Designing an antibody Fv against a DUF3024 protein

The target is a DUF3024 domain-containing protein from Desulfuromonadia. The binding site spans several strands, neighboring helices and loops, and the end of the chain.

Target sequence: MELSEFEVKRIEKLFGDFCDKRVPGHWRDKIRVEFRVRGDSVELFESRPLHNDPDSWISTRIARFKKSARNGLWNLYCAGRDAQWQRYAASTPQRDIEALLRIVEQDTIGAFWG

Starting Fv: VH: QVQLQESGPGLVKPSETLSLTCTVSGGSISRGNRLWGWIRQPPGKGLEWIGSILGLVNIYYNPSLKSRVTISVDTSKNQFSLKMNSMTAADTAVYYCARLHDALFLLLVPNFKGLKNYWGQGTLVTVSS VL: QSALTQPPSVSGAPGQRVAISCTGSSAISSTDFIAHWYQQLPRTAPKLLIYGSSYRPSGVPDRFSGSQSGTSASLVITGLQPEDEADYFCQSFDFSSYRSVFGTGTKVTVL

Computed backbone of the complex, before any changes:
Amino acid sequence: MELSEFEVKRIEKLFGDFCDKRVPGHWRDKIRVEFRVRGDSVELFESRPLHNDPDSWISTRIARFKKSARNGLWNLYCAGRDAQWQRYAASTPQRDIEALLRIVEQDTIGAFWG
Amino acid sequence: QVQLQESGPGLVKPSETLSLTCTVSGGSISRGNRLWGWIRQPPGKGLEWIGSILGLVNIYYNPSLKSRVTISVDTSKNQFSLKMNSMTAADTAVYYCARLHDALFLLLVPNFKGLKNYWGQGTLVTVSS
Amino acid sequence: QSALTQPPSVSGAPGQRVAISCTGSSAISSTDFIAHWYQQLPRTAPKLLIYGSSYRPSGVPDRFSGSQSGTSASLVITGLQPEDEADYFCQSFDFSSYRSVFGTGTKVTVL
């Protein structure tokens, strides 16, 4: 089930502001935090340039937020082994995606940024 | 829980090449933009950063050592390695592998308390003439 | 070469306060300076003591604290204990060249 146009606009504002505030402007050539909206999901990435080809960037998975078609609740995933997403068991499904984004921001056990 | 362990020879002849391997257990070196490094400490002296690998592809070296150091990774074995050519007596030191921190995530999560330091126990490498 | 300068030694009696400075060169931007502190007991690997200039990992006593201003950081030990006798290193990260930089080290002696 894809997100509504209203949901997408809210997510773009929320995650755009989050990503813009994470990295000081003078570091933009060294590291970025980015997001993508993909169907029923929002994905966060940390990106860094290749040392030997700085016009090429490598992205690393930080978090995935997936809305369930069954109950409309958002679920949080962290990066797992072998570039897979893994359900973040320390969180519960949330009606508001922003509650999960605060969990990622706090990262109390180091599952996202640590 | 992530643990690191150095392995390799404890004795190297002058002019030969040191090869050390760091084995990571309890976590994956394939995960993300993690900074994995080699550090050495001559007996009774301070810590000297040798080099690091970031995100499995970006490798950075101490400029004073760069001409004779190579760092590599083997994701299938969950290991990263150090090669140092042309060893001399001045290279006698305890060699550590570690997960180092660029602290960039602390701009995002300033009250983050889940960060732990992961250093190996160290391995003494003696360069004997 | 490393540009983080520490005093070679400091000392104090049990229960006293000691402070260790860590000063970066002017080449490191003050807005990007973040210091980590390691404790190294004799014949052991360094142990993370303070990260992000002021945060304590789980298991580190609250008598250890850190702060920073500009390109200078400070580690403070209050209520000095005999087991605090060790070498202390600061470490920072030069984001312009992606280098880890260690301080010169400070030996703390408990009298």
């Amino acid at each position: 089930m894809e997100l509504s146009e209203f949901e997408v606009k809210r997510i773009e504002k929320l995650f755009g502001d989050f990503c813009d505030k994470r990295v000081p402007g003078h570091w933009r050539d060294k590291i970025r935090v980015e997001f993508r909206v993909r169907g029923d999901s929002v994905e966060l990435f940390e990106s860094r340039p290749l040392h030997n080809d700085p016009d090429s960037w490598i992205s690393t998975r930080i978090a995935r937020f997936k809305k369930s078609a069954r109950n409309g609740l958002w679920n949080l995933y962290c990066a797992g082994r072998d570039a897979q997403w893994q359900r973040y068991a320390a969180s519960t499904p949330q009606r508001d995606i922003e509650a999960l984004l605060r969990i990622v921001e706090q990262d109390t056990i180091g599952a996202f940024w640590g | 829980q992530v643990q690191l362990q150095e392995s390799g020879p404890g004795l190297v002849k002058p002019s030969e090449t040191l090869s050390l391997t760091c084995t990571v257990s309890g976590g994956s070196i394939s995960r993300g933009n993690r900074l994995w490094g080699w550090i050495r400490q001559p007996p009774g002296k301070g810590l000297e950063w040798i080099g690091s690998i970031l995100g499995l592809v970006n490798i950075y070296y101490n400029p004073s050592l760069k001409s004779r150091v190579t760092i590599s990774v083997d994701t299938s074995k969950n290991q990263f390695s150090l090669k140092m050519n042309s060893m001399t007596a001045a290279d006698t030191a305890v060699y550590y592998c570690a997960r180092l921190h660029d602290a960039l995530f602390l701009l995002l999560v300033p009250n983050f308390k889940g960060l732990k330091n992961y250093w190996g126990q160290g391995t003494l490498v003696t360069v004997s003439s | 070469q490393s540009a983080l300068t520490q005093p070679p030694s400091v000392s104090g009696a049990p229960g006293q306060r000691v402070a260790i400075s860590c000063t970066g060169s002017s080449a490191i931007s003050s807005t990007d300076f973040i210091a980590h502190w390691y404790q190294q007991l004799p014949r052991t690997a360094p142990k993370l003591l303070i990260y992000g200039s002021s945060y304590r990992p789980s298991g580190v006593p609250d008598r250890f604290s850190g702060s920073q201003s500009g390109t200078s950081a400070s580690l403070v030990i209050t209520g000095l204990q005999p087991e605090d006798e060790a070498d202390y290193f600061c470490q920072s990260f030069d984001f312009s060249s992606y280098r880890s930089v260690f301080g010169t080290g400070t030996k703390v002696t408990v009298l």

Binder residues are marked heavy or light, and numbering runs sequentially along each chain. All structures and effects on binding described here are computed, not measured. Each round mutates the working design, the best so far, and is compared with it.

Round 1. What do heavy L104I and L107F do? The two leucines rest against target Ile31 and Pro24, respectively.

Result: Predicted binding is about the same, and neither mutation is kept. Both replacements retain those partners and add target Trp27, suggesting that this patch tolerates different hydrophobic shapes.

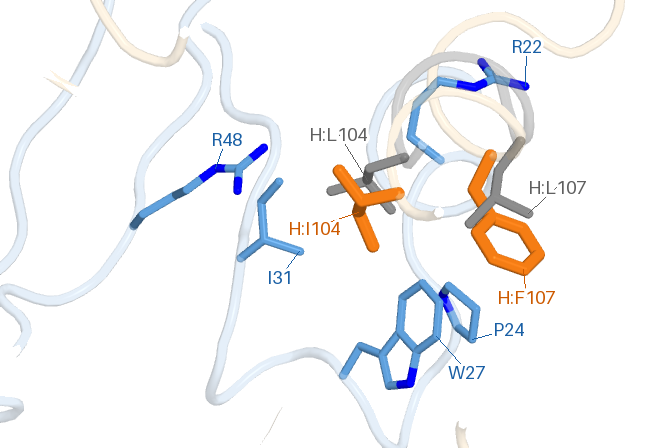
Heavy L104I and L107F, old side chains gray and new ones orange, near target Pro24, Trp27 and Ile31 in blue. Here and below, any dashes link polar atoms that lie close in one sampled model; the text counts only contacts that most of the models share.

Round 2. How do heavy F105Q and L107V fare? Heavy Phe105 lies against target Trp113, and heavy Leu107 against target Pro24.

Result: The rank hardly moves, so the working design stands. The glutamine only grazes target Arg48, while the valine meets target Trp27. The original contacts appear replaceable.

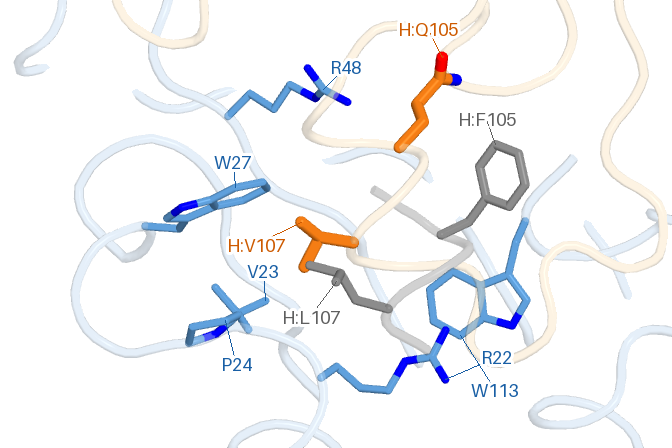
Heavy F105Q and L107V with target Pro24, Trp27, Arg48 and Trp113.

Round 3. What follows from heavy G55N and P110K? Neither original residue touches the target consistently.

Result: The pair ranks higher and enters the working design. Heavy Asn55 hydrogen-bonds to target Glu46 and touches target Thr60. Heavy Asn33 trades a bond to target Thr60 for one to target Arg48 and a backbone bond to target Glu46. Heavy Lys110 lies against target Arg22 despite their like charges. The added hydrogen bonds may explain the gain, but neither mutation is tested alone.

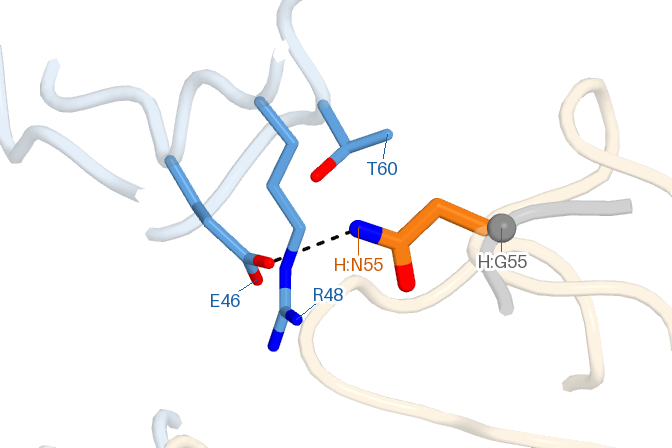
Heavy G55N with target Glu46, Arg48 and Thr60.

Round 4. What about heavy G32S and L108I? Heavy Gly32 skims target Glu46, Thr60 and Arg61. Heavy Leu108 nestles among target Ile31, Glu46 and Trp113, its backbone bonded to target Arg22.

Result: Predicted binding is reduced, and both are dropped. The serine bonds to the backbone of target Arg61. The isoleucine keeps its backbone bond but shifts its packing to target Arg22 and Val23. The three hydrogen bonds gained in round 3 disappear, which may account for the decline.

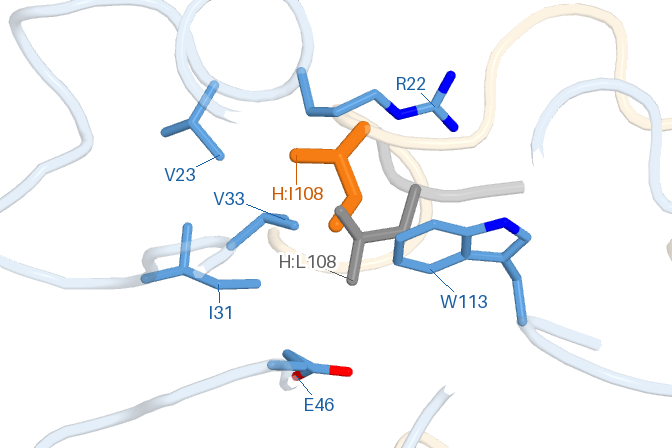
Heavy L108I with target Arg22, Val23, Ile31 and Trp113.

Round 5. What happens with heavy R31N and R34Y? These arginines hydrogen-bond to the target backbone at Ala111 and Gly114, respectively.

Result: The variant is inferior by the score and is set aside. The tyrosine preserves the bond to target Gly114, but the asparagine merely brushes target Gly80 and Arg81. The round 3 bonds are lost again, perhaps adding to the cost.

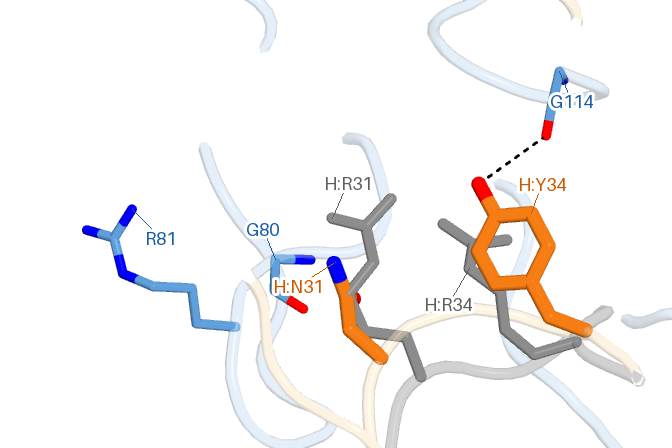
Heavy R31N and R34Y near target Gly80, Arg81 and Gly114, with the old binder overlaid on the new pose.

Round 6. How do heavy G32N and Y60Q compare? The glycine lightly touches the target around Thr60, and the tyrosine leans on target His51.

Result: The design ranks far lower and is discarded. The asparagine bonds to the backbone of target Arg61, and the glutamine to target His51. However, heavy Asn55 loses its bond to target Glu46, and heavy Leu104 leaves target Ile31. These losses may contribute, though the contacts do not explain so large a drop.

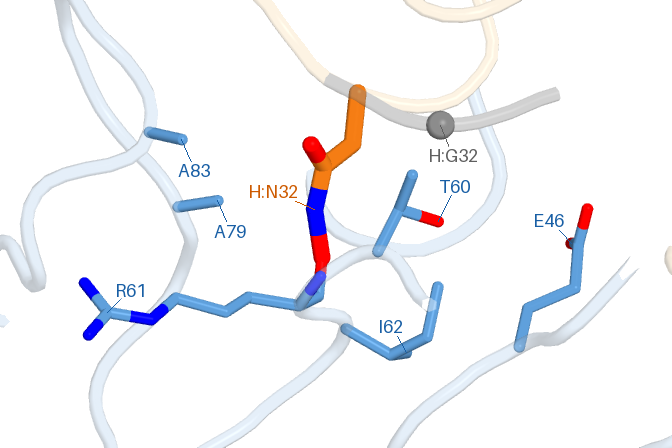
Heavy G32N with target Glu46, Thr60 and Arg61.

Round 7. What comes of heavy R34N and L54D? The arginine bonds to target Gly114, and the leucine sits against target Arg48.

Result: The pair is computed to be strongly unfavorable and is not kept. The complex cannot be modelled reliably, so there are no new contacts to interpret and neither mutation can be singled out.

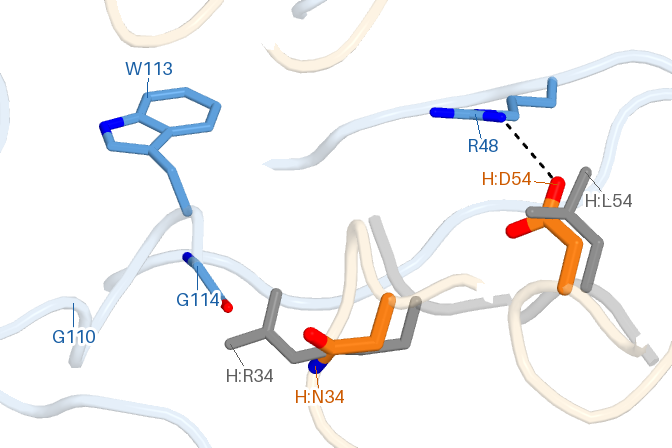
Heavy R34N and L54D with target Arg48, Trp113 and Gly114.

Round 8. What do heavy N55D and L108I change? The asparagine bonds to target Glu46, while the leucine contacts target Ile31, Glu46 and Trp113.

Result: The variant ranks lower, leaving the working design in place. This time the isoleucine retains the leucine's contacts, and the aspartate bonds to target Thr60. An acid near target Glu46 may be repelled, but the isoleucine has now appeared in two lower-ranked pairs and could share responsibility.

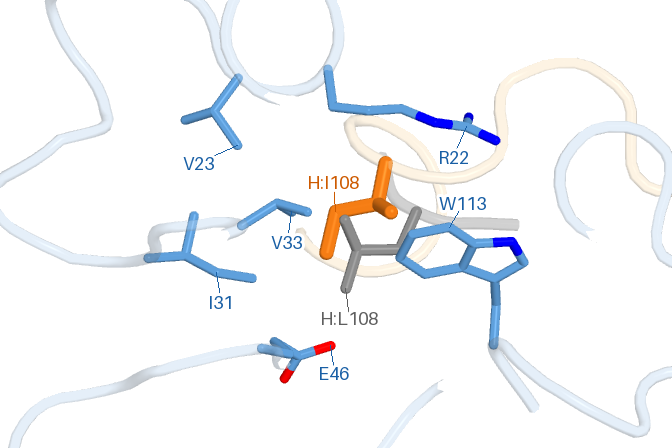
Heavy L108I with target Ile31, Val33, Glu46 and Trp113.

Round 9. Where do heavy R31S and R34Y lead? The arginines supply hydrogen bonds to the backbone of target Ala111 and Gly114.

Result: Predicted binding is reduced, and the arginines stay. The serine makes no lasting contact, while the tyrosine bonds to and rests on target Gly114. Losing the bond to target Ala111 along with the round 3 bonds plausibly outweighs the added packing.

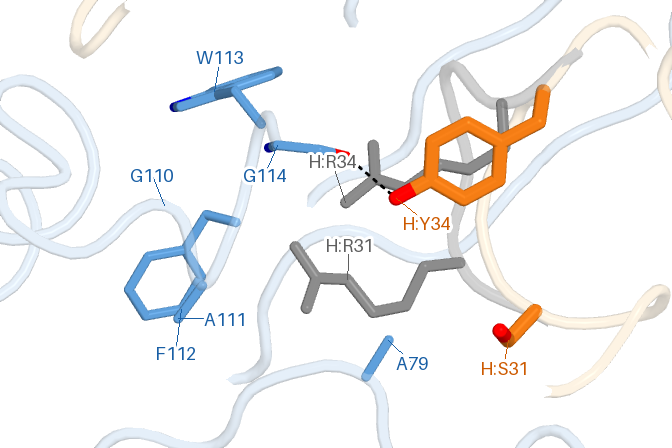
Heavy R31S and R34Y with target Ala111, Trp113 and Gly114.

Round 10. What does heavy R34F do alone? The arginine's partner is the backbone of target Gly114.

Result: The mutation is computed to be unfavorable and is dropped. Phenylalanine touches target Gly114, but its ring cannot supply the hydrogen bond, and the round 3 bonds also go. Together with the tyrosine variants, this suggests that the target's chain end prefers a flexible polar partner to an aromatic one.

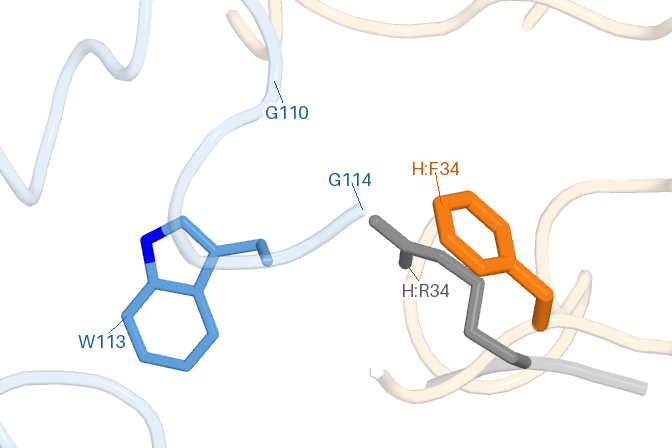
Heavy R34F with target Gly110, Trp113 and Gly114.

Round 11. How does the design respond to heavy Y60L and F112Y? The tyrosine contacts target His51, and the phenylalanine covers target Ile109, Gly110 and Gly114.

Result: It is inferior by the score, so neither is adopted. Heavy Leu60 still meets target His51, while heavy Tyr112 lies against target Asp107 and Gly110. The altered packing may matter, as may another loss of the round 3 bonds.

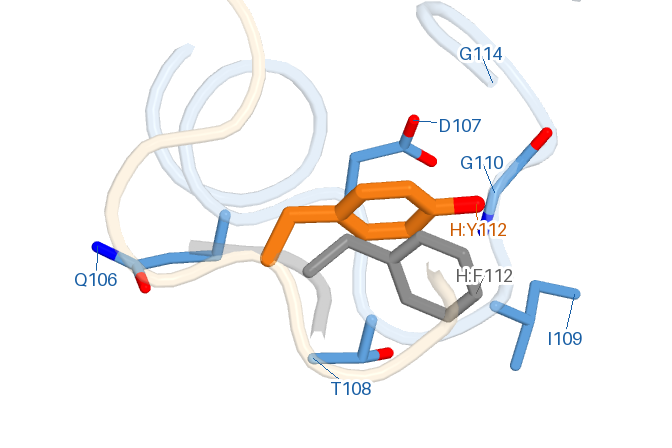
Heavy F112Y with target Asp107, Ile109, Gly110 and Gly114.

Round 12. What does heavy L54Y do alone? The leucine rests against target Arg48.

Result: Predicted binding is improved, and the mutation joins the working design. The tyrosine keeps that packing, reaches target Ile58 and hydrogen-bonds to target Glu46, Arg48 and Thr60. The round 3 bonds vanish here too, but the tyrosine probably compensates, its ring providing surface and its hydroxyl engaging the same polar cluster.

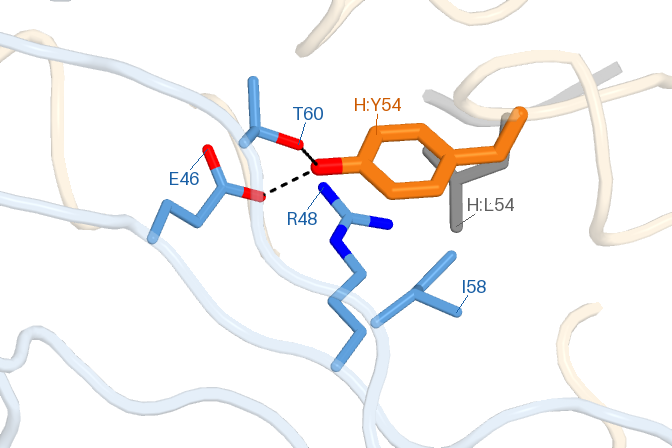
Heavy L54Y with target Glu46, Arg48, Ile58 and Thr60.

Round 13. What about heavy R34Q and L108W? The arginine bonds to target Gly114, and the leucine sits among target Ile31, Glu46 and Trp113.

Result: Predicted binding is essentially unchanged, and the pair is not carried forward. The glutamine maintains the bond to target Gly114, while the tryptophan settles against target Arg22 and Pro24. A positive charge at heavy position 34 may therefore be dispensable, although the two mutations could offset each other.

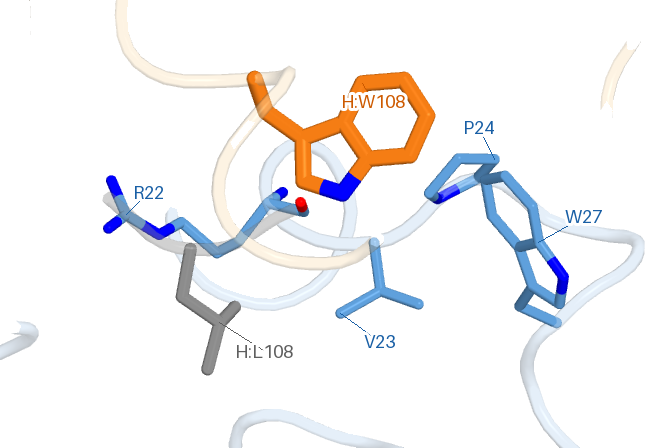
Heavy L108W near target Arg22, Pro24 and Trp27, with the old binder overlaid on the new pose.

Round 14. What happens with heavy G32A and N33R? The glycine grazes target Thr60, and the asparagine lies against it.

Result: The pair is superior by the score and is kept. Heavy Arg33 forms a salt bridge with target Glu46, bonds to the backbone of target Trp113 and presses against target Ile62 and Trp113. Heavy Ala32 makes only glancing contacts. Arginine's reach and complementary charge offer a likely explanation, but its effect is not separated from the alanine's.

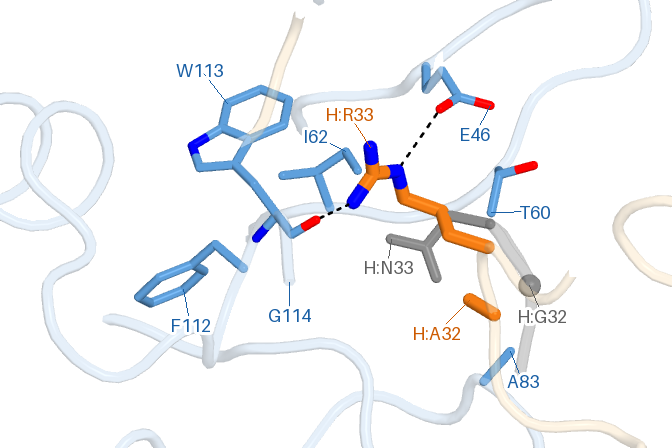
Heavy G32A and N33R with target Glu46, Thr60, Ile62 and Trp113.

The best design overall carries heavy G32A, N33R, L54Y, G55N and P110K, with the light chain unchanged. It ranks far higher than the start, and its interface is predicted with confidence.

Final Fv: VH: QVQLQESGPGLVKPSETLSLTCTVSGGSISRARRLWGWIRQPPGKGLEWIGSIYNLVNIYYNPSLKSRVTISVDTSKNQFSLKMNSMTAADTAVYYCARLHDALFLLLVKNFKGLKNYWGQGTLVTVSS VL: QSALTQPPSVSGAPGQRVAISCTGSSAISSTDFIAHWYQQLPRTAPKLLIYGSSYRPSGVPDRFSGSQSGTSASLVITGLQPEDEADYFCQSFDFSSYRSVFGTGTKVTVL

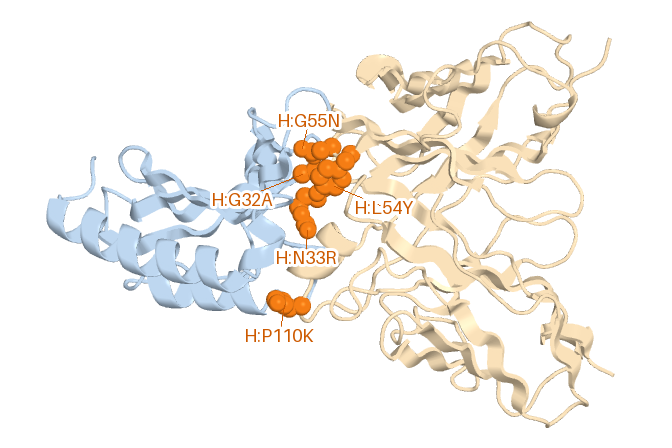
The final complex, target pale blue and binder pale orange, with side chains that differ from the start as orange spheres.

The predictions favor a binder that engages target Glu46, Arg48 and Thr60 with complementary polar groups. Tyrosine at heavy 54 has the clearest support. Arginine at heavy 33 and neutral asparagine at heavy 55 each arrive in a favorable pair, while heavy Asp102, never mutated, forms a salt bridge with target Arg48.

Around this cluster, the favored model places hydrophobic side chains at heavy 104, 107, 108 and 109 against target Pro24, Trp27, Ile31 and Trp113, helped by light Phe95 at target Trp27. It retains heavy Tyr60 against target His51, heavy Phe112 against the target's terminal loop, and a long hydrogen-bond donor at heavy 34 for target Gly114.

The predictions argue against aromatic rings at heavy 34 and against giving up bonds to target Glu46 without replacement. More tentatively, since these appear only in pairs, they disfavor aspartate at heavy 54 or 55, isoleucine at heavy 108, serine or asparagine at heavy 31 or 32, and removing the ring at heavy 60.